Q: How does a small helical protein cover an exposed, greasy surface while also satisfying the backbone groups and positive charges around it? That is the problem at this site on a family 2 glycosyl transferase from Roseobacteraceae.

Target: MKVGIVLGLHDSPLWITDQIRSIQDQSHTNWVMVIRDDGPKTETSALAQSSTQNDPRISYRCAEPAGFVVNFLMGLRDLPADCEAGAFSDQDDIWNRDKLARAVDALRDFGDRPALYCARRHVLTERGIVGDTLLYKRPPSFANALIENIAPGNTIVLNRAALDLARRTAPLASGVFAHDWWLYQLISGVGGTVIYDPEPVVQYRQHSQNILGAGEHGLTWLTNKLAVTKGLYRARIDQQTAALRAVYDRLTPENQTLLDCFCAARRAKGPLSRLRAMRRLPVRRQGTLSHLTFLTAVVCDYA

Starting binder: MTILEEFIKALEEAAKDGEIKKEEFKKVGEKILKEAKTKEEKKEVLEAIFDLAFEFPPLTEPPLYLFLKAL

Predicted structure:
């Protein structure tokens, strides 16, 4: 299985060499990588370009700055046509040696059915690995994907059918809040399979021991966003569901109905009506306390 | 300064080292909710608390606690 990797690069000189080296050290060797640089042309650009001289599997491309979502989703269209799978790489992590091998093994037997592999991550700090990200125990589903992302982008591997679907729909998804959440929604929504591997496969670099899941966005970014935007979670669900509406005909009939009912439940008048409408649906967050918090947000009209 | 701006300022002060612990988040939330003078101010602060929690999975428990305390 030939894996095409899109590395999104935006001026990060400290860690790019380690990221690339961890990809070069993969036990699964049948991969190619396109480095898609949408940042200012700096020393980081030169470091990334030098890797193309030492490894013929690596190519470099400048991209127009349009945000990281567009960079990653449109980057799938830059992959060679003979790629049998698609993956994403950030610029500042370390991949475990078996990361691609685990994904390829999990994706082997889906034929023409879309499949998305994702996995848990280690938390990497200056002191080394200090723990793992939250373990999700419930099966992946479209009903979960409507309100929660469990598929970190730097762990995603798409089989050929999912890659082709992601390429075709990328122009319709430019407005989503997050590309990884979008792919979880899209693949589960069309009746594809989402595989969550509980084994950590990436050392996810963090500056904070006590804050997980922020990805490219730290607490300062989030507090700035709260200063200018009311209903941030509600707005993100709106962004994601707008893109799902744009691909509505691709959803299974069951998931078309679920999306319609979910959107109607969010708009129901009054807190009890919203709660009743939402509780009739299979919509569910992974953790019990997290789901109670979601239902409270529904009552308060924060979702 | 609005109550939301006070909340954001208090969060930034508590996260001066680039991180905020669960207990610090609870303390800031409690303080600002006590300072809120109207139902609308309480709703604005609570919505911001929920928004933060959905962004940071380790923080998804504190909003339920703070909601119950604000009743």
């Amino acid at each position: 299985m030939k894996v095409g990797i899109v590395l999104g690069l935006h001026d990060s000189p400290l860690w790019i060499t380690d990221q690339i080296r961890s990809i070069q050290d993969q036990s699964h060797t049948n991969w190619v990588m396109v480095i898609r640089d949408d940042g200012p042309k700096t020393e980081t650009s030169a470091l990334a370009q030098s890797s193309t001289q030492n490894d013929p599997r690596i190519s470099y491309r400048c991209a127009e700055p349009a945000g990281f979502v567009v960079n990653f989703l449109m980057g799938l269209r830059d992959l060679p046509a003979d790629c049998e799978a698609g993956a994403f790489s950030d610029q500042d992590d370390i991949w475990n040696r078996d990361k691609l091998a685990r994904a390829v093994d999990a994706l082997r037997d889906f034929g023409d059915r879309p499949a998305l592999y994702c996995a848990r991550r280690h938390v990497l700090t200056e002191r080394g690995i200090v723990g793992d990200t939250l373990l999700y125990k419930r099966p992946p589903s479209f009903a979960n994907a409507l309100i929660e992302n469990i598929a970190p982008g730097n762990t995603i591997v798409l089989n050929r059918a999912a890659l082709d679907l992601a390429r075709r729909t990328a122009p319709l998804a430019s407005g989503v809040f997050a590309h990884d959440w979008w792919l979880y929604q899209l693949i589960s929504g069309v009746g594809g399979t989402v595989i969550y591997d509980p084994e950590p496969v990436v050392q996810y670099r963090q500056h904070s021991q006590n804050i997980l899941g922020a990805g490219e966005h730290g607490l300062t970014w989030l507090t700035n966003k709260l200063a200018v935007t009311k209903g941030l979670y509600r707005a993100r669900i709106d962004q994601q569901t707008a893109a799902l509406r744009a691909v509505y005909d691709r959803l299974t009939p069951e998931n078309q109905t679920l999306l319609d009912c979910f959107c109607a439940a969010r708009r129901a008048k009054g807190p009890l009506s919203r709660l009743r409408a939402m509780r009739r649906l299979p919509v569910r967050r992974q953790g019990t306390l997290s789901h109670l918090t979601f239902l409270t947000a529904v009552v308060c009209d924060y979702a | 300064m609005t109550i939301l701006e006070e909340f954001i300022k208090a969060l930034e002060e508590a996260a001066k080292d680039g991180e905020i612990k669960k207990e610090e988040f609870k303390k800031v939330g409690e303080k600002i909710l006590k300072e809120a003078k109207t139902k609308e101010e309480k709703k604005e602060v609570l919505e911001a608390i929920f928004d933060l929690a959905f962004e940071f999975p380790p923080l998804t428990e504190p909003p339920l606690y703070l909601f119950l305390k604000a009743l």

A: The structures, like every gain, loss and tie, are computational estimates rather than measurements. Residues numbered up to 71 are the binder's, and higher numbers are the target's. Initially, binder helix 3 lays Phe50 and Phe54 against the target helix bearing Thr293 and Ala297. Asp51 hydrogen-bonds to the backbone of Leu232 and Tyr233, and Glu55 pairs with Arg236.

Q: Is I8M/E47F/F54V better, worse or a tie?

A: Far worse in the prediction, so the start remains the running best. Ile8 in helix 1 originally touches Leu226, Glu47 in helix 3 meets Tyr302, and Phe54 nestles against Tyr233 and Phe294. The variant cannot be placed reliably. Valine may leave the ring's space unfilled, but no substitution can be blamed alone.

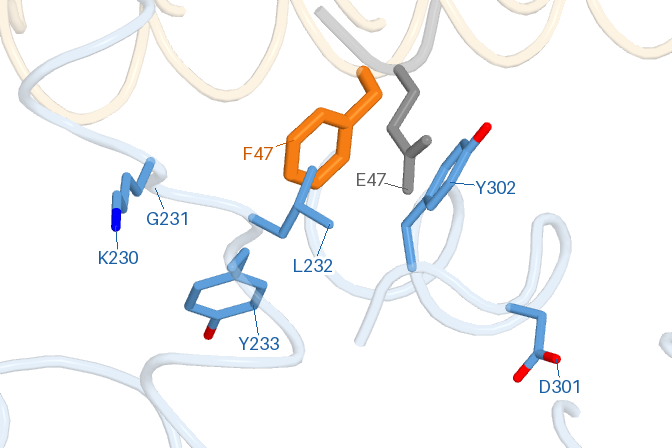
E47F near target Gly231 and Tyr302, with the old side chain gray, the new one orange and target residues blue. These views use one predicted model apiece and draw its polar contacts as dashes; a bond that most other predictions lack is treated as absent in the text.

Q: Does K43R/F56Y/L68A improve binding?

A: Yes, predicted binding improves, and this becomes the running best. Arg43 in helix 3 keeps its backbone hydrogen bond to Tyr302 and now also rests against that residue. In the following loop, Tyr56 retains Leu222 while trading Ile211 and Ala214 for Leu212 and Gly213. Position 68 has no lasting contact either way. Arginine's flat end may suit an aromatic neighbor, and tyrosine's hydroxyl an exposed loop.

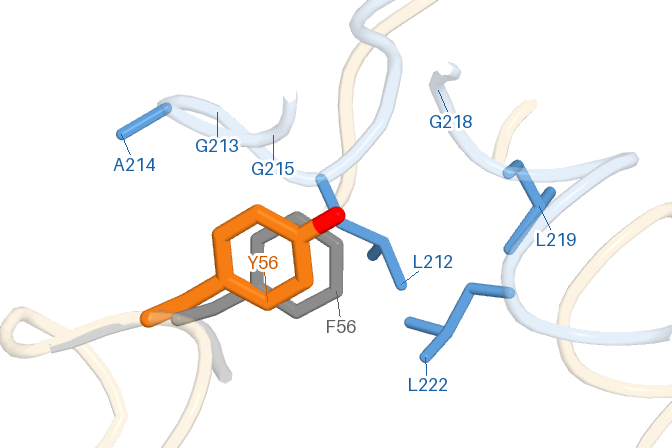
F56Y beside target Leu212, Gly213 and Leu222.

Q: Is binding lost with P58Q/T60S?

A: No, a gain is predicted, and both substitutions carry forward. Loop position 58 stays clear of the target, while Ser60 in helix 4 reproduces threonine's contact with Ser290 and backbone hydrogen bond to Thr293. The contacts don't explain the gain.

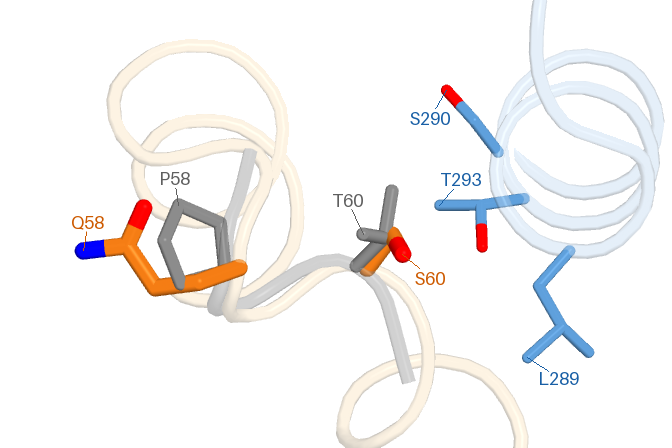
T60S and P58Q with target Leu289, Ser290 and Thr293.

Q: How would you tag I20L/E47Q/L71N: better, worse or tie?

A: A predicted tie, so it is not kept. Leu20, in a loop, only grazes Leu212, where isoleucine sits more snugly, and position 71 stays uninvolved. Gln47 meets Gly231 and Tyr302 just as glutamate does, suggesting that the negative charge is dispensable.

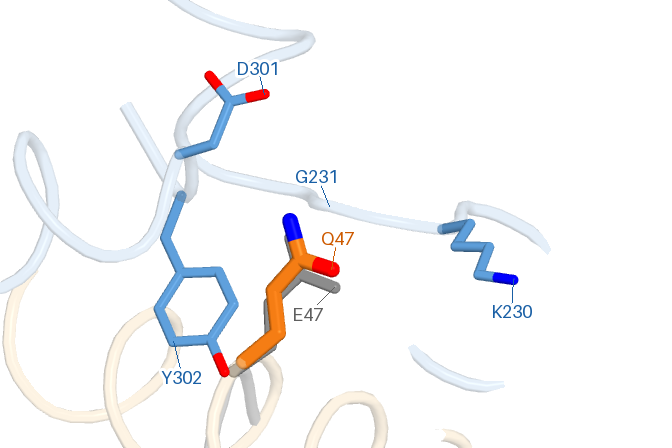
E47Q beside target Lys230, Gly231 and Tyr302.

Q: Does R43L/P63E strengthen binding?

A: No, computed binding is far worse, and the running best stands. Leu43 keeps the backbone bond to Tyr302 but loses arginine's packing there and its hydrogen bond to the Cys300 backbone. In helix 4, Glu63 hydrogen-bonds to Thr293, which proline simply touches, while Ser60 loses its own bond to it. Either substitution could be responsible.

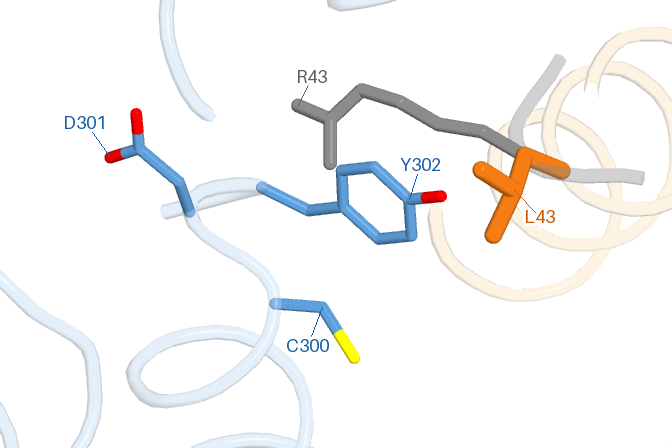
R43L near target Cys300, Asp301 and Tyr302.

Q: Does binding decline with E19V/P57L?

A: Yes, steeply in the prediction, and the pair is dropped. Loop residues Glu19 and Pro57 merely brush Ile211 and Leu134, respectively, and the variant has no dependable placement. Such light contacts explain little, though proline's rigidity may help shape its loop.

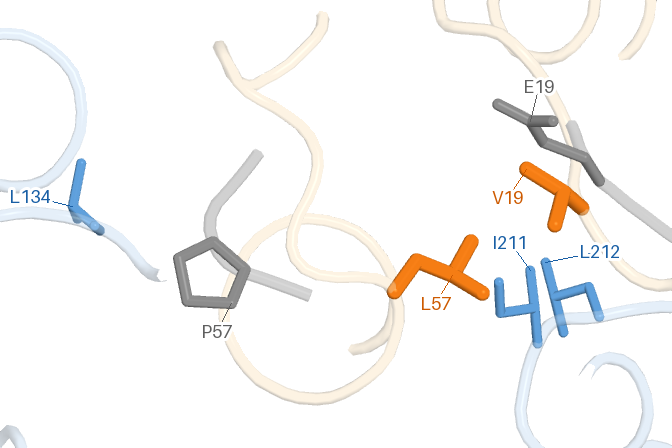
P57L and E19V laid onto the earlier design's pose, with target Leu134, Ile211 and Leu212.

Q: Better, worse or tie for I32Y/L59Y?

A: Better, as modelled, making it the running best. Tyr59 reaches from its loop to Leu212, which leucine does not steadily engage, while position 32 in helix 2 stays off the target. Elsewhere, Glu19 gains a backbone-to-backbone bond with Ile211 and Glu40 a salt bridge with Lys230. The larger ring may help, but its effect isn't isolated.

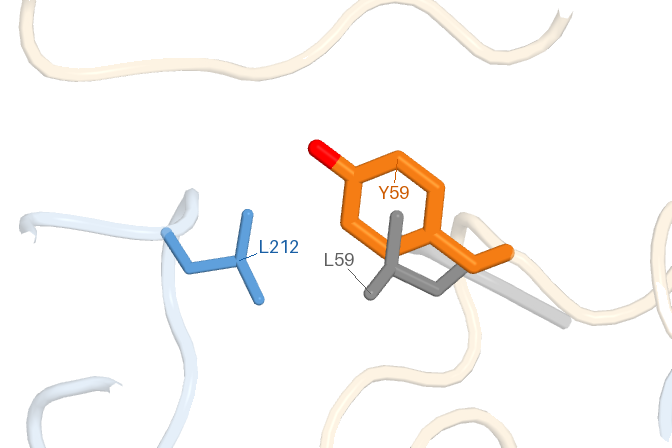
L59Y beside target Leu212.

Q: Is binding improved by E12A/P63M?

A: No, it is predicted to weaken, so neither stays. In helix 1, Glu12 hydrogen-bonds to Thr223, whereas alanine has no polar side chain and only skims Ala214. Met63 touches Thr293 as proline does. The binder also shifts and Arg43 loses its bond to Cys300, so the cost may be spread out.

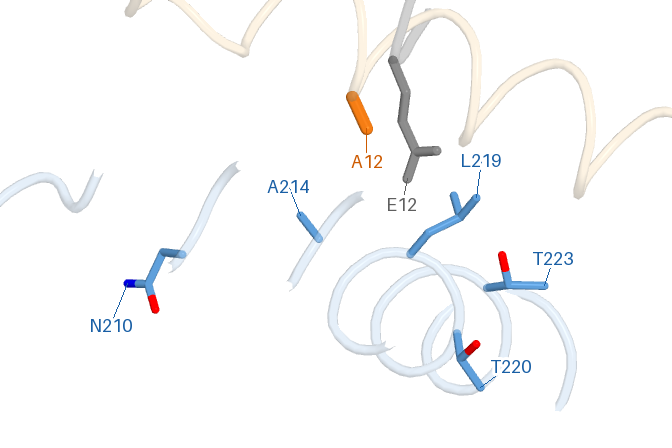
E12A with target Ala214, Leu219 and Thr223.

Q: Does V28I/E47R/P63T cost any binding?

A: No, predicted binding rises, and all three join the running best. Arg47 keeps Gly231 and Tyr302 and adds contact with Lys230, perhaps through its long hydrocarbon stem, since both are positive. Thr63 touches Thr293 only lightly, and position 28 in helix 2 has no steady partner. The recently gained Glu19 bond and Glu40 salt bridge disappear, so neither seems essential.

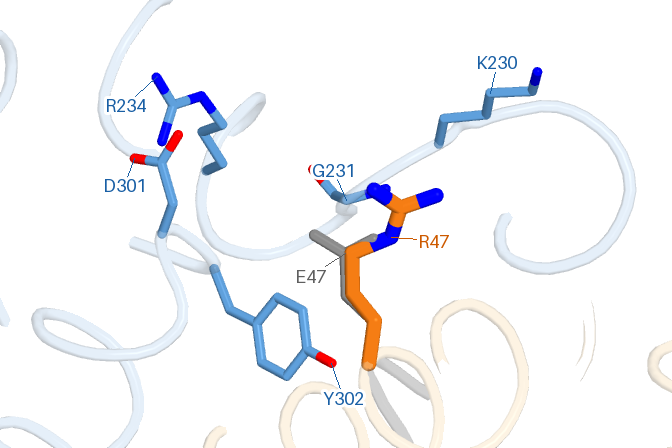
E47R among target Lys230, Gly231 and Tyr302.

Q: Where does L4M/F50R fall: better, worse or tie?

A: Far worse by prediction, and it is discarded. Position 4 in helix 1 grazes Leu226 either way. Arg50 keeps Thr293 and Ala297 but gives up phenylalanine's contacts with Thr296 and Tyr302, and Arg43 lets go of Cys300 and Tyr302. A charge probably fits poorly on this largely nonpolar patch.

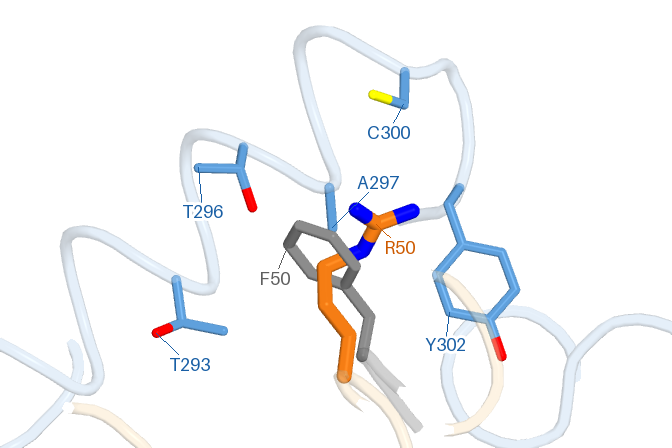
F50R against target Thr293, Thr296, Ala297 and Tyr302.

Q: Does I20L/Y56F/S60N improve binding?

A: No, it is computed to be roughly neutral, leaving the running best unchanged. By now Tyr56 hydrogen-bonds to the His217 backbone. Phenylalanine loses that bond but still meets Leu212 and Leu222. Asn60 adds contact with Ser290 and a hydrogen bond to Thr293, while position 20 remains marginal. These changes may cancel, or each may matter little.

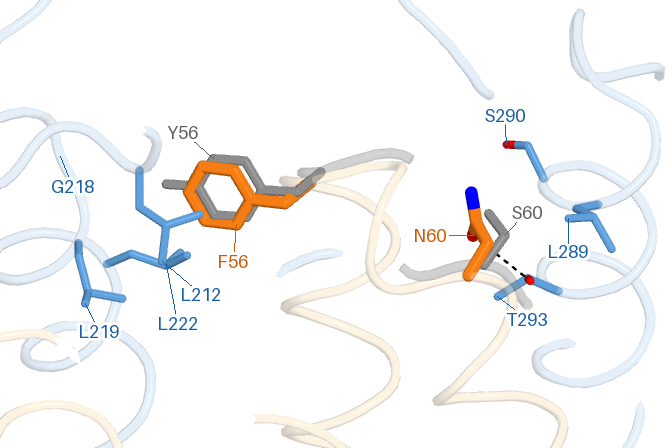
Y56F and S60N with target Leu212, Leu222, Ser290 and Thr293.

Q: Is binding lost with I8Y/Y56L?

A: No, it is predicted to hold about level, though the variant is not adopted. The binder shifts, Tyr8 meets Thr229 in place of Thr223 and Leu226, and Leu56 keeps none of tyrosine's steady contacts. Thr63 settles against Thr293, but that hardly explains the tie. Tyr56 appears less critical than its contacts suggest.

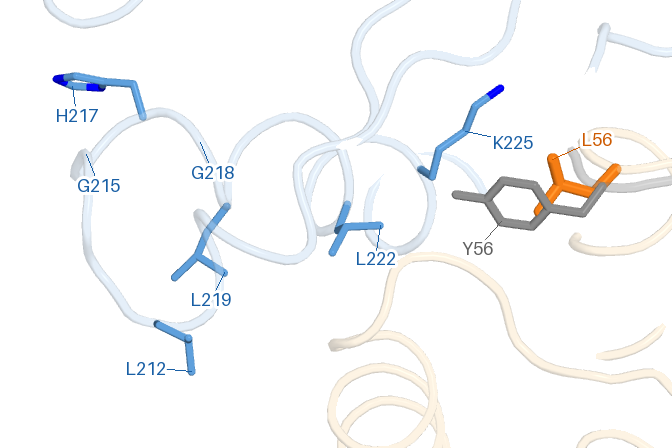
Y56L near target Leu212, His217 and Leu222.

Q: Which tag fits R47Y/Y56Q/L64I?

A: Far worse, as computed, so the running best holds. Tyr47 bonds to the backbone of Cys300 and Asp301 but leaves Lys230 and Gly231, while Arg43 loses Cys300 and Tyr302. Gln56 keeps the His217 bond without the ring's packing, and Ile64 in helix 4 retains Leu292 but not Thr293. Since the Leu56 variant tolerates losing the ring, displacement of Arg43 is a plausible, unproven cause.

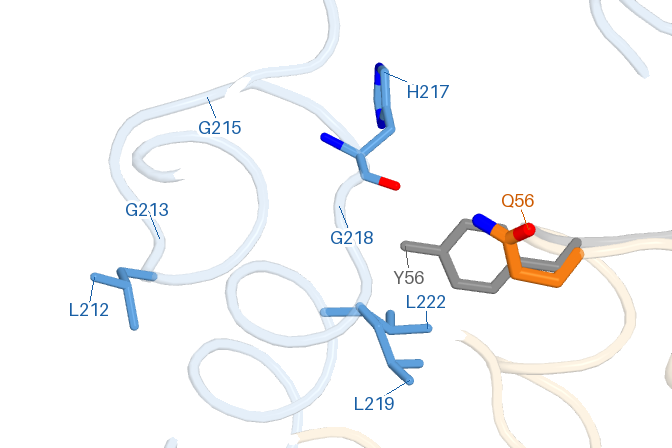
Y56Q with target Leu212, Gly215, His217 and Leu222.

Q: Does K16Q/R43M/L64P help binding?

A: No, modelled binding is far worse, and none is kept. Met43 preserves the Tyr302 contacts but cannot donate arginine's hydrogen bond to Cys300. Pro64 keeps Leu292, loses Thr293 and may distort helix 4. Position 16 in helix 1 stays outside the interface.

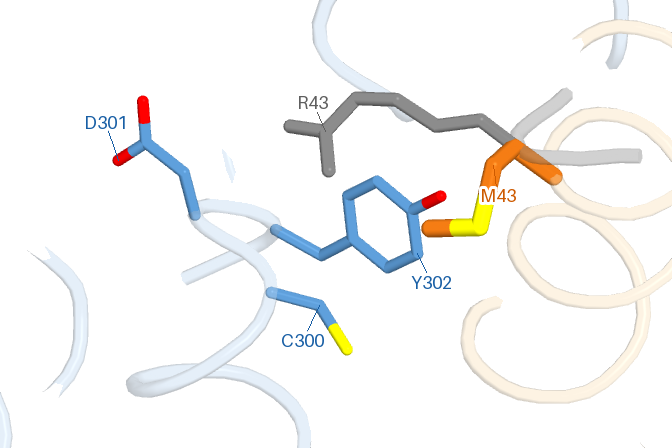
R43M beside target Cys300, Asp301 and Tyr302.

Q: Does binding fall with R47Q/F50M/Q58D?

A: Yes, a decline is predicted, and the running best stays. Gln47 loses Lys230, Asp58 gives up faint contacts with Leu212 and Gly213, and Glu55 loses a bond to the Glu216 backbone. Met50 reaches the same partners as phenylalanine, though a flexible chain may fill the space less well. Their effects can't be separated.

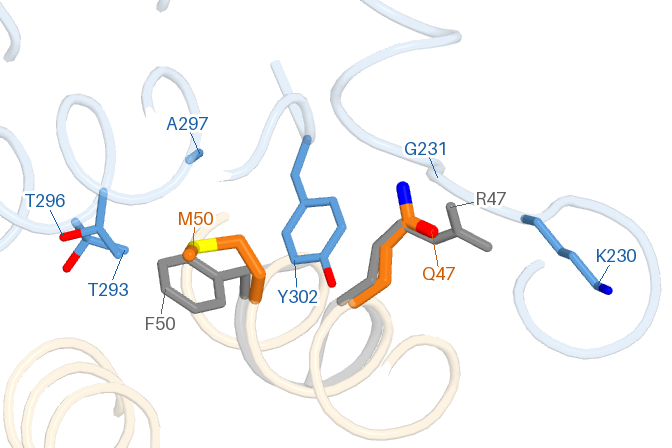
F50M and R47Q with target Lys230, Thr296, Ala297 and Tyr302.

Q: Which design is best overall?

A: The one carrying V28I/I32Y/K43R/E47R/F56Y/P58Q/L59Y/T60S/P63T/L68A. It is predicted to bind far better than the start, with a confidently modelled interface.

Its sequence: MTILEEFIKALEEAAKDGEIKKEEFKKIGEKYLKEAKTKEEKREVLRAIFDLAFEYPQYSEPTLYLFAKAL

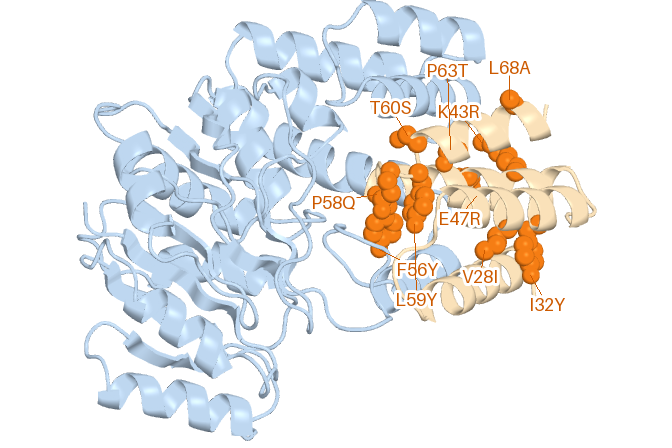
The final complex, with the target pale blue, the binder pale orange and side chains that differ from the start as orange spheres.

Q: What does this target want from a binder?

A: The predictions favor a nonpolar center on helix 3, with aromatic Phe50 and Phe54 over Thr293 and Ala297, and Leu52 against Leu222 and Leu226. Ile8, Leu64 and Phe67 extend that cover. Around it, they favor polar groups that reach the target's backbone, notably Arg43, since every trial that loses its bond to Cys300 fares worse. The acids Asp51 and Glu55 also bond to backbone, although neither is varied. A long side chain such as arginine appears to suit position 47, and tyrosines at 56 and 59 accompany gains, though 56 tolerates some change.

The predictions disfavor variants that put a charge at 50, shrink 54, make 43 nonpolar, remove Pro57 or put proline at 64. Each of those changes comes with other substitutions, so these remain inferences.